User: What is the target, and where does the nanobody sit on it?

Target sequence: MANLDRILTLTDHNIQFWLRTIDEQDLLNGMVGVSAEVRQRVGNNLSPRAKVAVRDYVEAHSDLNQHIIDASIARLESALNMIR

Starting nanobody: QVQLQESGGGLVQAGGSLRLSCAASGGMSRFKIMAWFRQAPGKAREFAAGILGNDDITDYEDSVKGRFTISRDNAKNTMYLQMNSLKPEDTAVYYCAAIERFLVPSPKSEDWYDYWGKGTQVTVSS

The two are predicted to dock like this:
Amino acid sequence: MANLDRILTLTDHNIQFWLRTIDEQDLLNGMVGVSAEVRQRVGNNLSPRAKVAVRDYVEAHSDLNQHIIDASIARLESALNMIR
Amino acid sequence: QVQLQESGGGLVQAGGSLRLSCAASGGMSRFKIMAWFRQAPGKAREFAAGILGNDDITDYEDSVKGRFTISRDNAKNTMYLQMNSLKPEDTAVYYCAAIERFLVPSPKSEDWYDYWGKGTQVTVSS
């Protein structure tokens, strides 16, 4: 399920550029569905408060509908593909 | 289109107080992070105070902590900076700034702020 594995190979600069282009609610929903490694890599490019907010969202939404997760990840992947 | 406009700057004696206002035409509730930056003569523009969400989370540069208080009033579309116990080193142009997102790498870096006012001069005399 969890994609966005390309995140693990990107520089911090490219991850931060990606963060500028994506919808914030899609990021929250996507983080529910990605691997712990992807979540950590993204979190390393967020402020301490933003990192906590993502963690809290993921913990509070463990039962988020998979269709919502998948749709958000698809939009996040589409934005990631714009970054070569 | 949203615009930010500062007011309330001026000349004040050391030890004095000023209250800056930042009016957000077109609505302020869309902003997830708002902040005041300041630029002293000959220096880079730097973070002074920030507010996340509806006044629940604030942050301050160490040199102003305890003296400055940031707040926002969404009903009036205005952010404030109450500056007490002013010192000559507080002399700067003060800018209000805003971001429509909160998932950012660094809310203290001006690079992430998309909305800026034109600045208001604060001068603190000895």
């Amino acid at each position: 399920m969890a994609n966005l594995d390309r995140i693990l190979t990107l520089t911090d600069h490219n991850i931060q550029f990606w963060l500028r282009t994506i919808d914030e609610q899609d990021l929250l929903n996507g983080m529910v569905g990605v691997s712990a490694e992807v979540r950590q890599r993204v979190g390393n490019n967020l402020s301490p408060r933003a990192k906590v907010a993502v963690r809290d969202y993921v913990e509070a939404h463990s039962d988020l509908n998979q269709h919502i997760i998948d749709a958000s990840i698809a939009r996040l992947e589409s934005a990631l593909n714009m970054i070569r | 289109q949203v615009q930010l406009q500062e007011s309330g700057g001026g000349l004040v004696q050391a030890g004095g107080s000023l209250r800056l206002s930042c009016a957000a035409s077109g609505g302020m509730s869309r902003f997830k992070i708002m902040a005041w930056f300041r630029q002293a003569p000959g220096k880079a523009r730097e973070f002074a105070a920030g507010i996340l969400g509806n006044d629940d989370i604030t942050d301050y540069e160490d040199s102003v902590k305890g003296r400055f208080t940031i707040s926002r009033d969404n009903a009036k579309n205005t952010m404030y900076l109450q500056m007490n116990s002013l010192k000559p080193e507080d002399t700067a142009v003060y800018y209000c700034a805003a971001i429509e997102r909160f998932l950012v790498p660094s809310p203290k870096s001006e690079d992430w702020y998309d909305y800026w006012g034109k600045g208001t001069q604060v001068t603190v005399s000895s």

Advisor: The target is a Chloroflexota protein containing a C-terminal domain of the flagellar motor switch protein FliG. The site is mostly helical, spanning target Gln16 to Leu28 and Asn45 to Val54, with Ile22, Leu46 and Ser47 in loops. The nanobody meets it through its CDR2 and CDR3 loops. Numbering is sequential along each chain, without an antibody scheme. Nothing has been assayed, so all structures and binding effects here are predictions.

User: What does Pro105→Leu in the nanobody's CDR3 do?

Advisor: The modelled interaction gets much weaker. Pro105 rests against target Gln16 and Asn45, and its backbone hydrogen-bonds to that of target Ser47. With leucine, the nanobody cannot be placed reliably, perhaps because proline's ring holds the loop in shape.

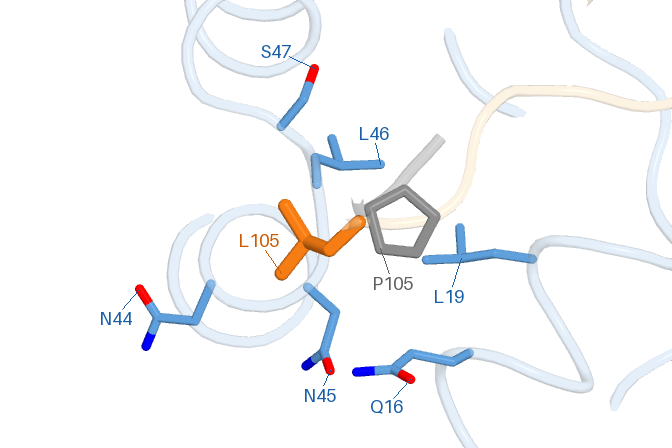
Pro105→Leu near target Gln16, Asn45 and Ser47, with the old side chain gray, the new one orange and target residues blue. The close-ups each come from a single predicted structure, whose polar contacts are dashed; the text counts only contacts that most of the models share.

User: And Val104→Ile, next door?

Advisor: This mutant is expected to be a stronger binder and becomes the baseline, the design that later mutations build on. The backbone hydrogen bond to target Ser47 stays. Binder Arg101 gains contact with target Arg20, while binder Pro107 eases away from Ser47. Isoleucine keeps valine's branching and adds a carbon, which may subtly reseat the loop.

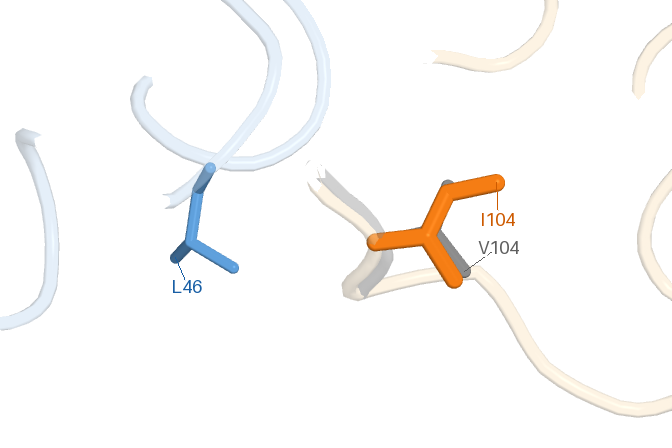
Val104→Ile beside target Leu46.

User: How does Pro105→Ala fare?

Advisor: A far weaker binder is expected. Proline's contacts with target Gln16, Asn45 and Ser47 give way to an uncertain placement. Alanine is small, so excess bulk cannot be the whole problem at this position; losing the ring is a likelier cause.

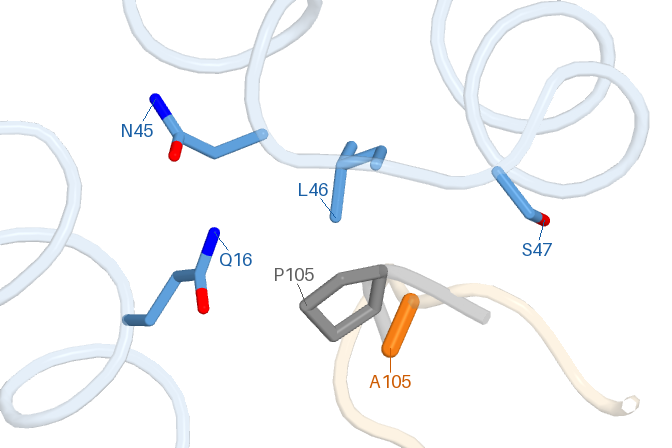
Pro105→Ala, laid onto the baseline's pose, near target Gln16, Asn45 and Ser47.

User: What about Phe102→Trp in CDR3?

Advisor: It makes the modelled interaction much weaker. In the baseline, Phe102 lies against target Arg49, Ala50 and Ala53, with a backbone hydrogen bond to Glu24. Tryptophan keeps all but the Arg49 contact. Its larger ring may fit awkwardly, though the contacts hardly explain so large a drop.

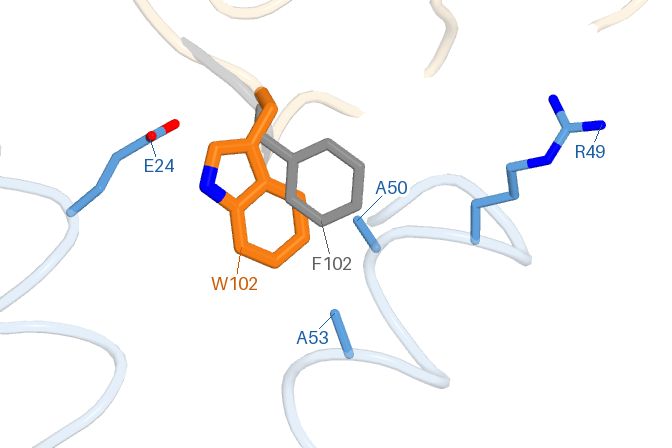
Phe102→Trp among target Glu24, Arg49, Ala50 and Ala53.

User: What happens with Ile104→Arg?

Advisor: The mutant is expected to be a much weaker binder. Isoleucine pairs its backbone with target Ser47, whereas arginine leaves no dependable arrangement. A long, charged side chain probably suits the neighborhood of target Leu19, Arg20 and Leu46 poorly.

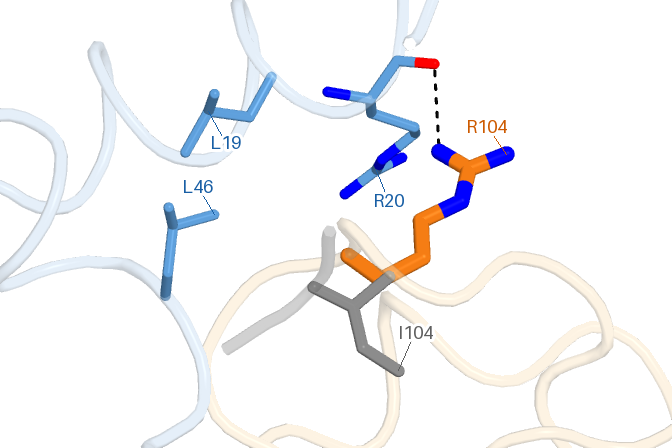
Ile104→Arg near target Leu19, Arg20 and Leu46.

User: And Pro105→Ser?

Advisor: The modelled interaction becomes far weaker. There is no longer a trustworthy fit against target Gln16, Asn45 and Ser47. Like leucine and alanine, serine frees a backbone angle that proline restrains, which supports a need for rigidity here.

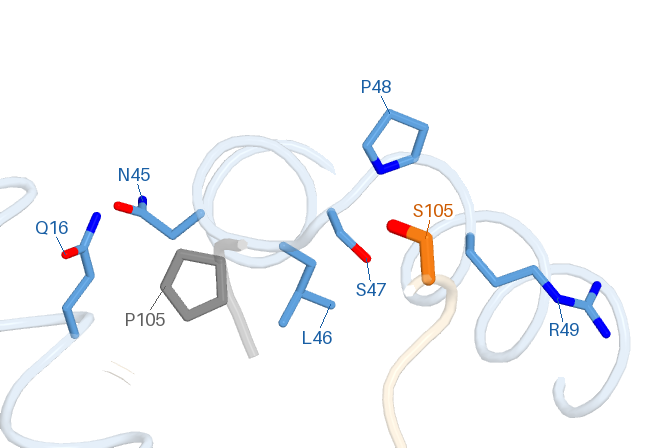
Pro105→Ser, overlaid on the baseline's pose, beside target Gln16, Asn45 and Ser47.

User: How does Ile104→Met compare with the baseline?

Advisor: It is expected to be a much weaker binder. The backbone bond to target Ser47 survives, and binder Asp114 even gains a salt bridge to target Arg20, so the contacts do not account for the result. Methionine lacks the beta branch, a fork next to the backbone, with which valine and isoleucine may keep this segment extended.

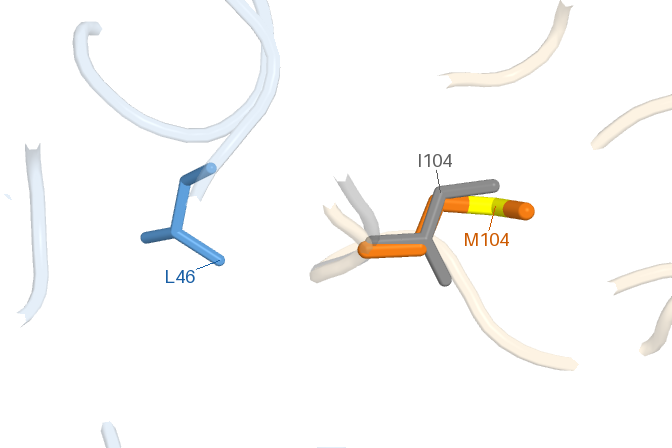
Ile104→Met next to target Leu46.

User: What does Phe102→Arg do?

Advisor: The modelled interaction gets weaker. The backbone bond to target Glu24 holds, but the ring's contacts with Arg49, Ala50 and Ala53 disappear, as does the baseline's salt bridge between binder Arg101 and Glu24. Binder Leu103 and Trp112 newly reach target Val54 and Leu19, respectively, without making up the difference. Positive charge near target Arg49 may be unwelcome.

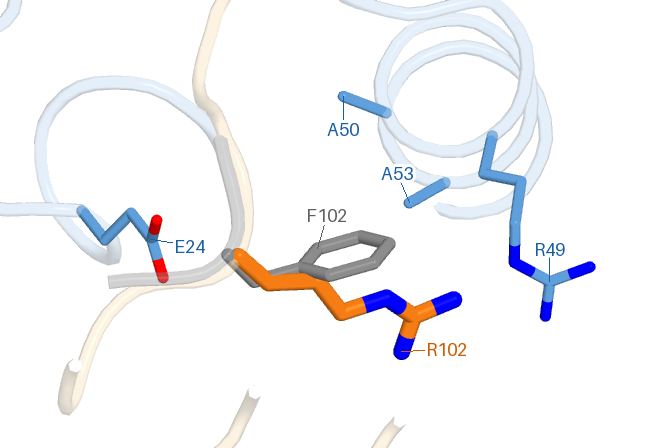
Phe102→Arg with target Glu24, Arg49, Ala50 and Ala53.

User: And Trp112→Arg, further along CDR3?

Advisor: A much weaker binder is predicted. Trp112 leans on target Gln16 and Arg20, and without it the nanobody's position is uncertain. Arginine probably gives up a broad packing surface while bringing like charge toward Arg20.

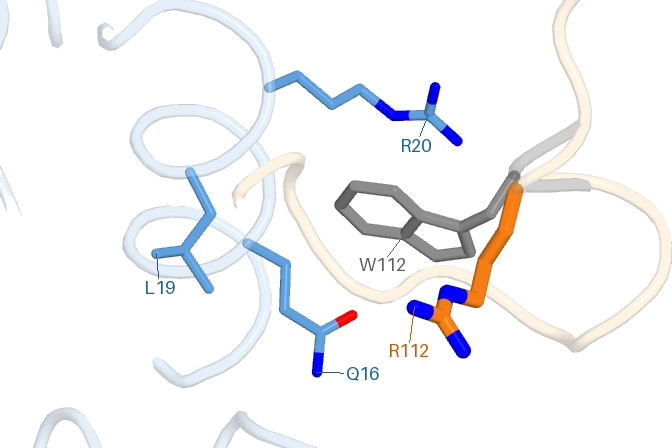
Trp112→Arg, laid onto the baseline's pose, near target Gln16, Leu19 and Arg20.

User: What comes of Ile104→Leu?

Advisor: The modelled interaction gets far weaker. No reliable complex emerges, leaving the backbone pairing with target Ser47 in doubt. Leucine matches isoleucine in size and is similarly hydrophobic, but branches one carbon further out, again suggesting that beta branching matters.

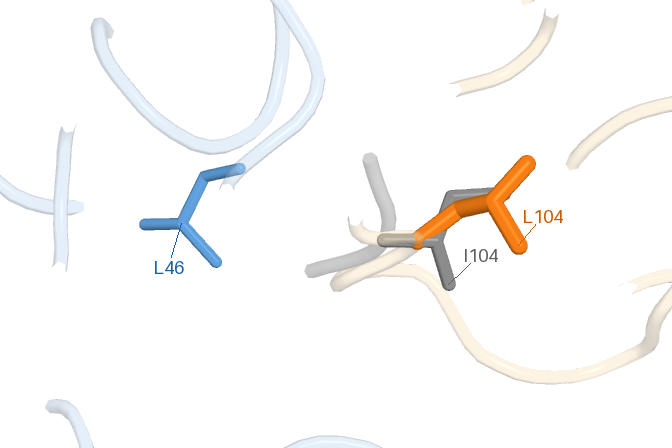
Ile104→Leu beside target Leu46.

User: How about Arg101→Glu in CDR3?

Advisor: This is expected to be a far weaker binder. Arg101 hydrogen-bonds to the target backbone at Leu19 and Ile22, touches Arg20 and forms a salt bridge with Glu24. The mutant has no convincing placement, plausibly because glutamate cannot donate those hydrogen bonds and would repel Glu24.

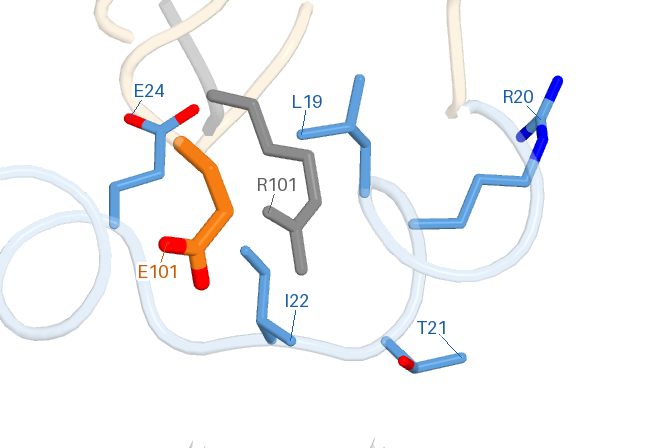
Arg101→Glu, overlaid on the baseline's pose, with target Leu19, Arg20, Ile22 and Glu24.

User: And Leu103→Tyr in the same loop?

Advisor: The modelled interaction is much weaker. Leu103 nestles among target Glu24, Leu27, Leu28 and Ala50, and its backbone bonds to Glu24. With tyrosine, the docking becomes unreliable. This largely hydrophobic hollow may have no room for a ring tipped with a hydroxyl.

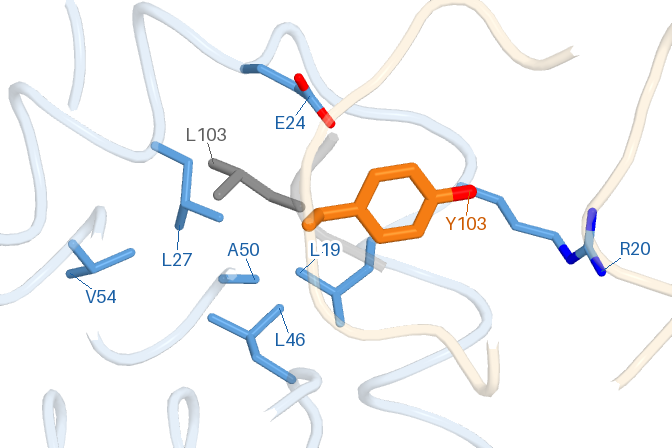
Leu103→Tyr, laid onto the baseline's pose, among target Glu24, Leu27, Ala50 and Val54.

User: What does Pro107→Arg, also in CDR3, do?

Advisor: The mutant is expected to be a weaker binder. Pro107 only grazes target Ser47, while arginine puts a positive charge close to target Arg49. Repulsion is a plausible cause, though lost loop stiffness could contribute.

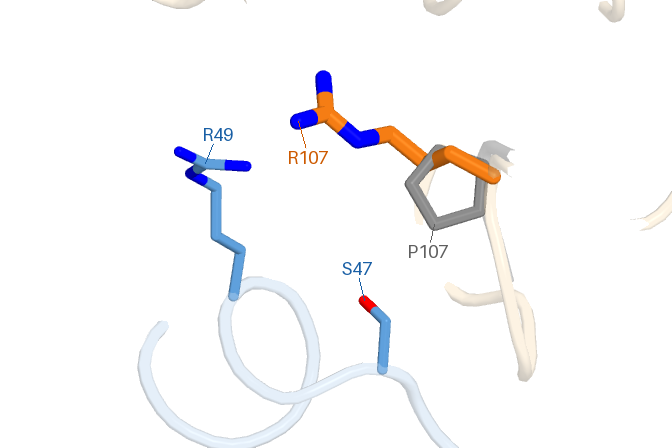
Pro107→Arg near target Ser47 and Arg49.

User: What about Leu52→Tyr in CDR2?

Advisor: The modelled interaction gets stronger, and Tyr52 joins Ile104 in the baseline. Both leucine and tyrosine lie against target Arg49, but an aromatic face may suit arginine's flat, charged end better, through cation–pi attraction. Binder Trp112 also gains contact with target Leu19.

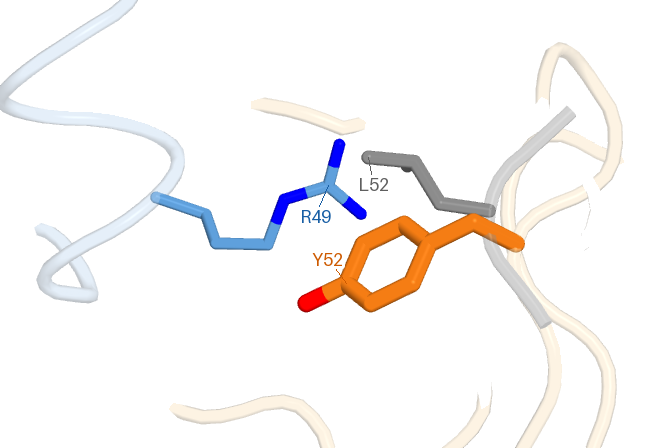
Leu52→Tyr beside target Arg49.

User: How does Phe102→Leu fare on that baseline?

Advisor: The modelled interaction is essentially unchanged, so Phe102 stays. Leucine retains the backbone bond to target Glu24 but loses the contacts with Arg49, Ala50 and Ala53. Binder Leu103 gains target Val54, and binder Pro105 loses target Asn45. The ring's packing thus seems dispensable, pointing to charge or shape as arginine's problem here.

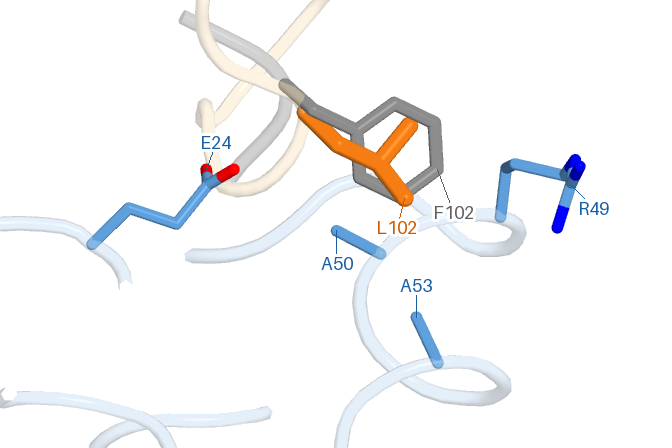
Phe102→Leu among target Glu24, Arg49, Ala50 and Ala53.

User: And Phe102→Trp with Tyr52 present?

Advisor: Once again, a much weaker binder is expected. Tryptophan keeps target Glu24, Ala50 and Ala53 as partners and loses Arg49. Since leucine also loses Arg49 at no clear cost, tryptophan's bulk is the likelier explanation.

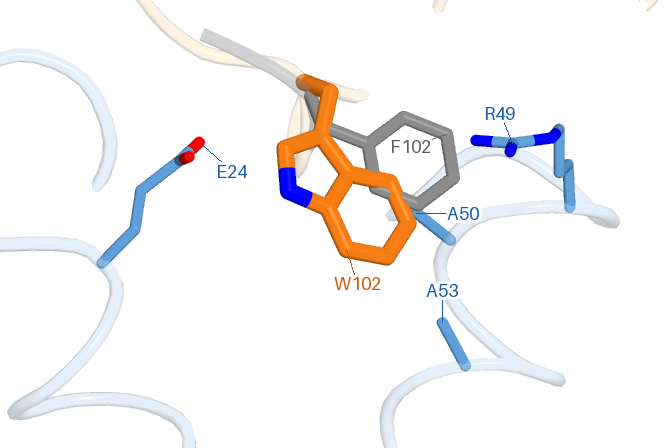
Phe102→Trp with target Glu24, Arg49, Ala50 and Ala53.

User: Which design comes out best overall?

Advisor: The one carrying Val104→Ile and Leu52→Tyr. It is expected to be a stronger binder than the starting nanobody, and its interface is predicted with confidence.

Final sequence: QVQLQESGGGLVQAGGSLRLSCAASGGMSRFKIMAWFRQAPGKAREFAAGIYGNDDITDYEDSVKGRFTISRDNAKNTMYLQMNSLKPEDTAVYYCAAIERFLIPSPKSEDWYDYWGKGTQVTVSS

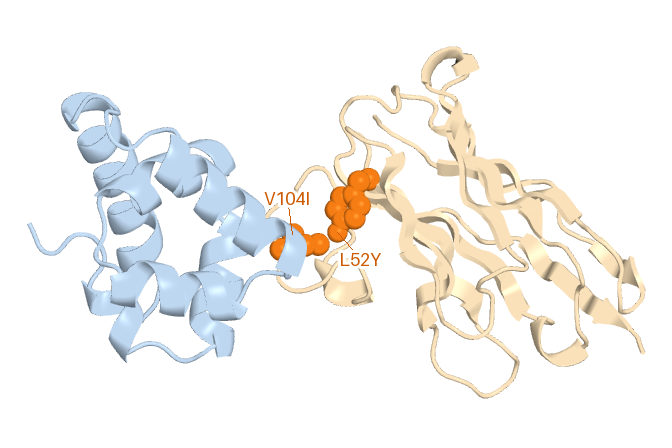
The final complex, with the target pale blue, the nanobody pale orange, and its Tyr52 and Ile104 side chains as orange spheres.

User: What does this target want from a binder?

Advisor: The predictions favor a CDR3 whose backbone pairs with target Ser47, using a beta-branched residue at 104, preferably isoleucine, and proline at 105. Around that, they favor binder Arg101 for target Glu24 and the nearby backbone, Leu103 for the hollow by target Leu27 and Leu28, and Trp112 across target Gln16, Leu19 and Arg20. Binder position 102 takes a moderately sized hydrophobic residue, phenylalanine or leucine. In CDR2, tyrosine is preferred to leucine at 52, against target Arg49. In the final design that arginine also touches binder Ile57 and forms a salt bridge with binder Asp55, though no mutant tests either.

The predictions argue against arginine at binder positions 102, 104, 107 and 112, charge reversal at 101, tryptophan at 102 and tyrosine at 103. They also disfavor replacing Pro105, or putting even similar residues such as leucine or methionine at 104, where shape appears to count for more than hydrophobicity alone.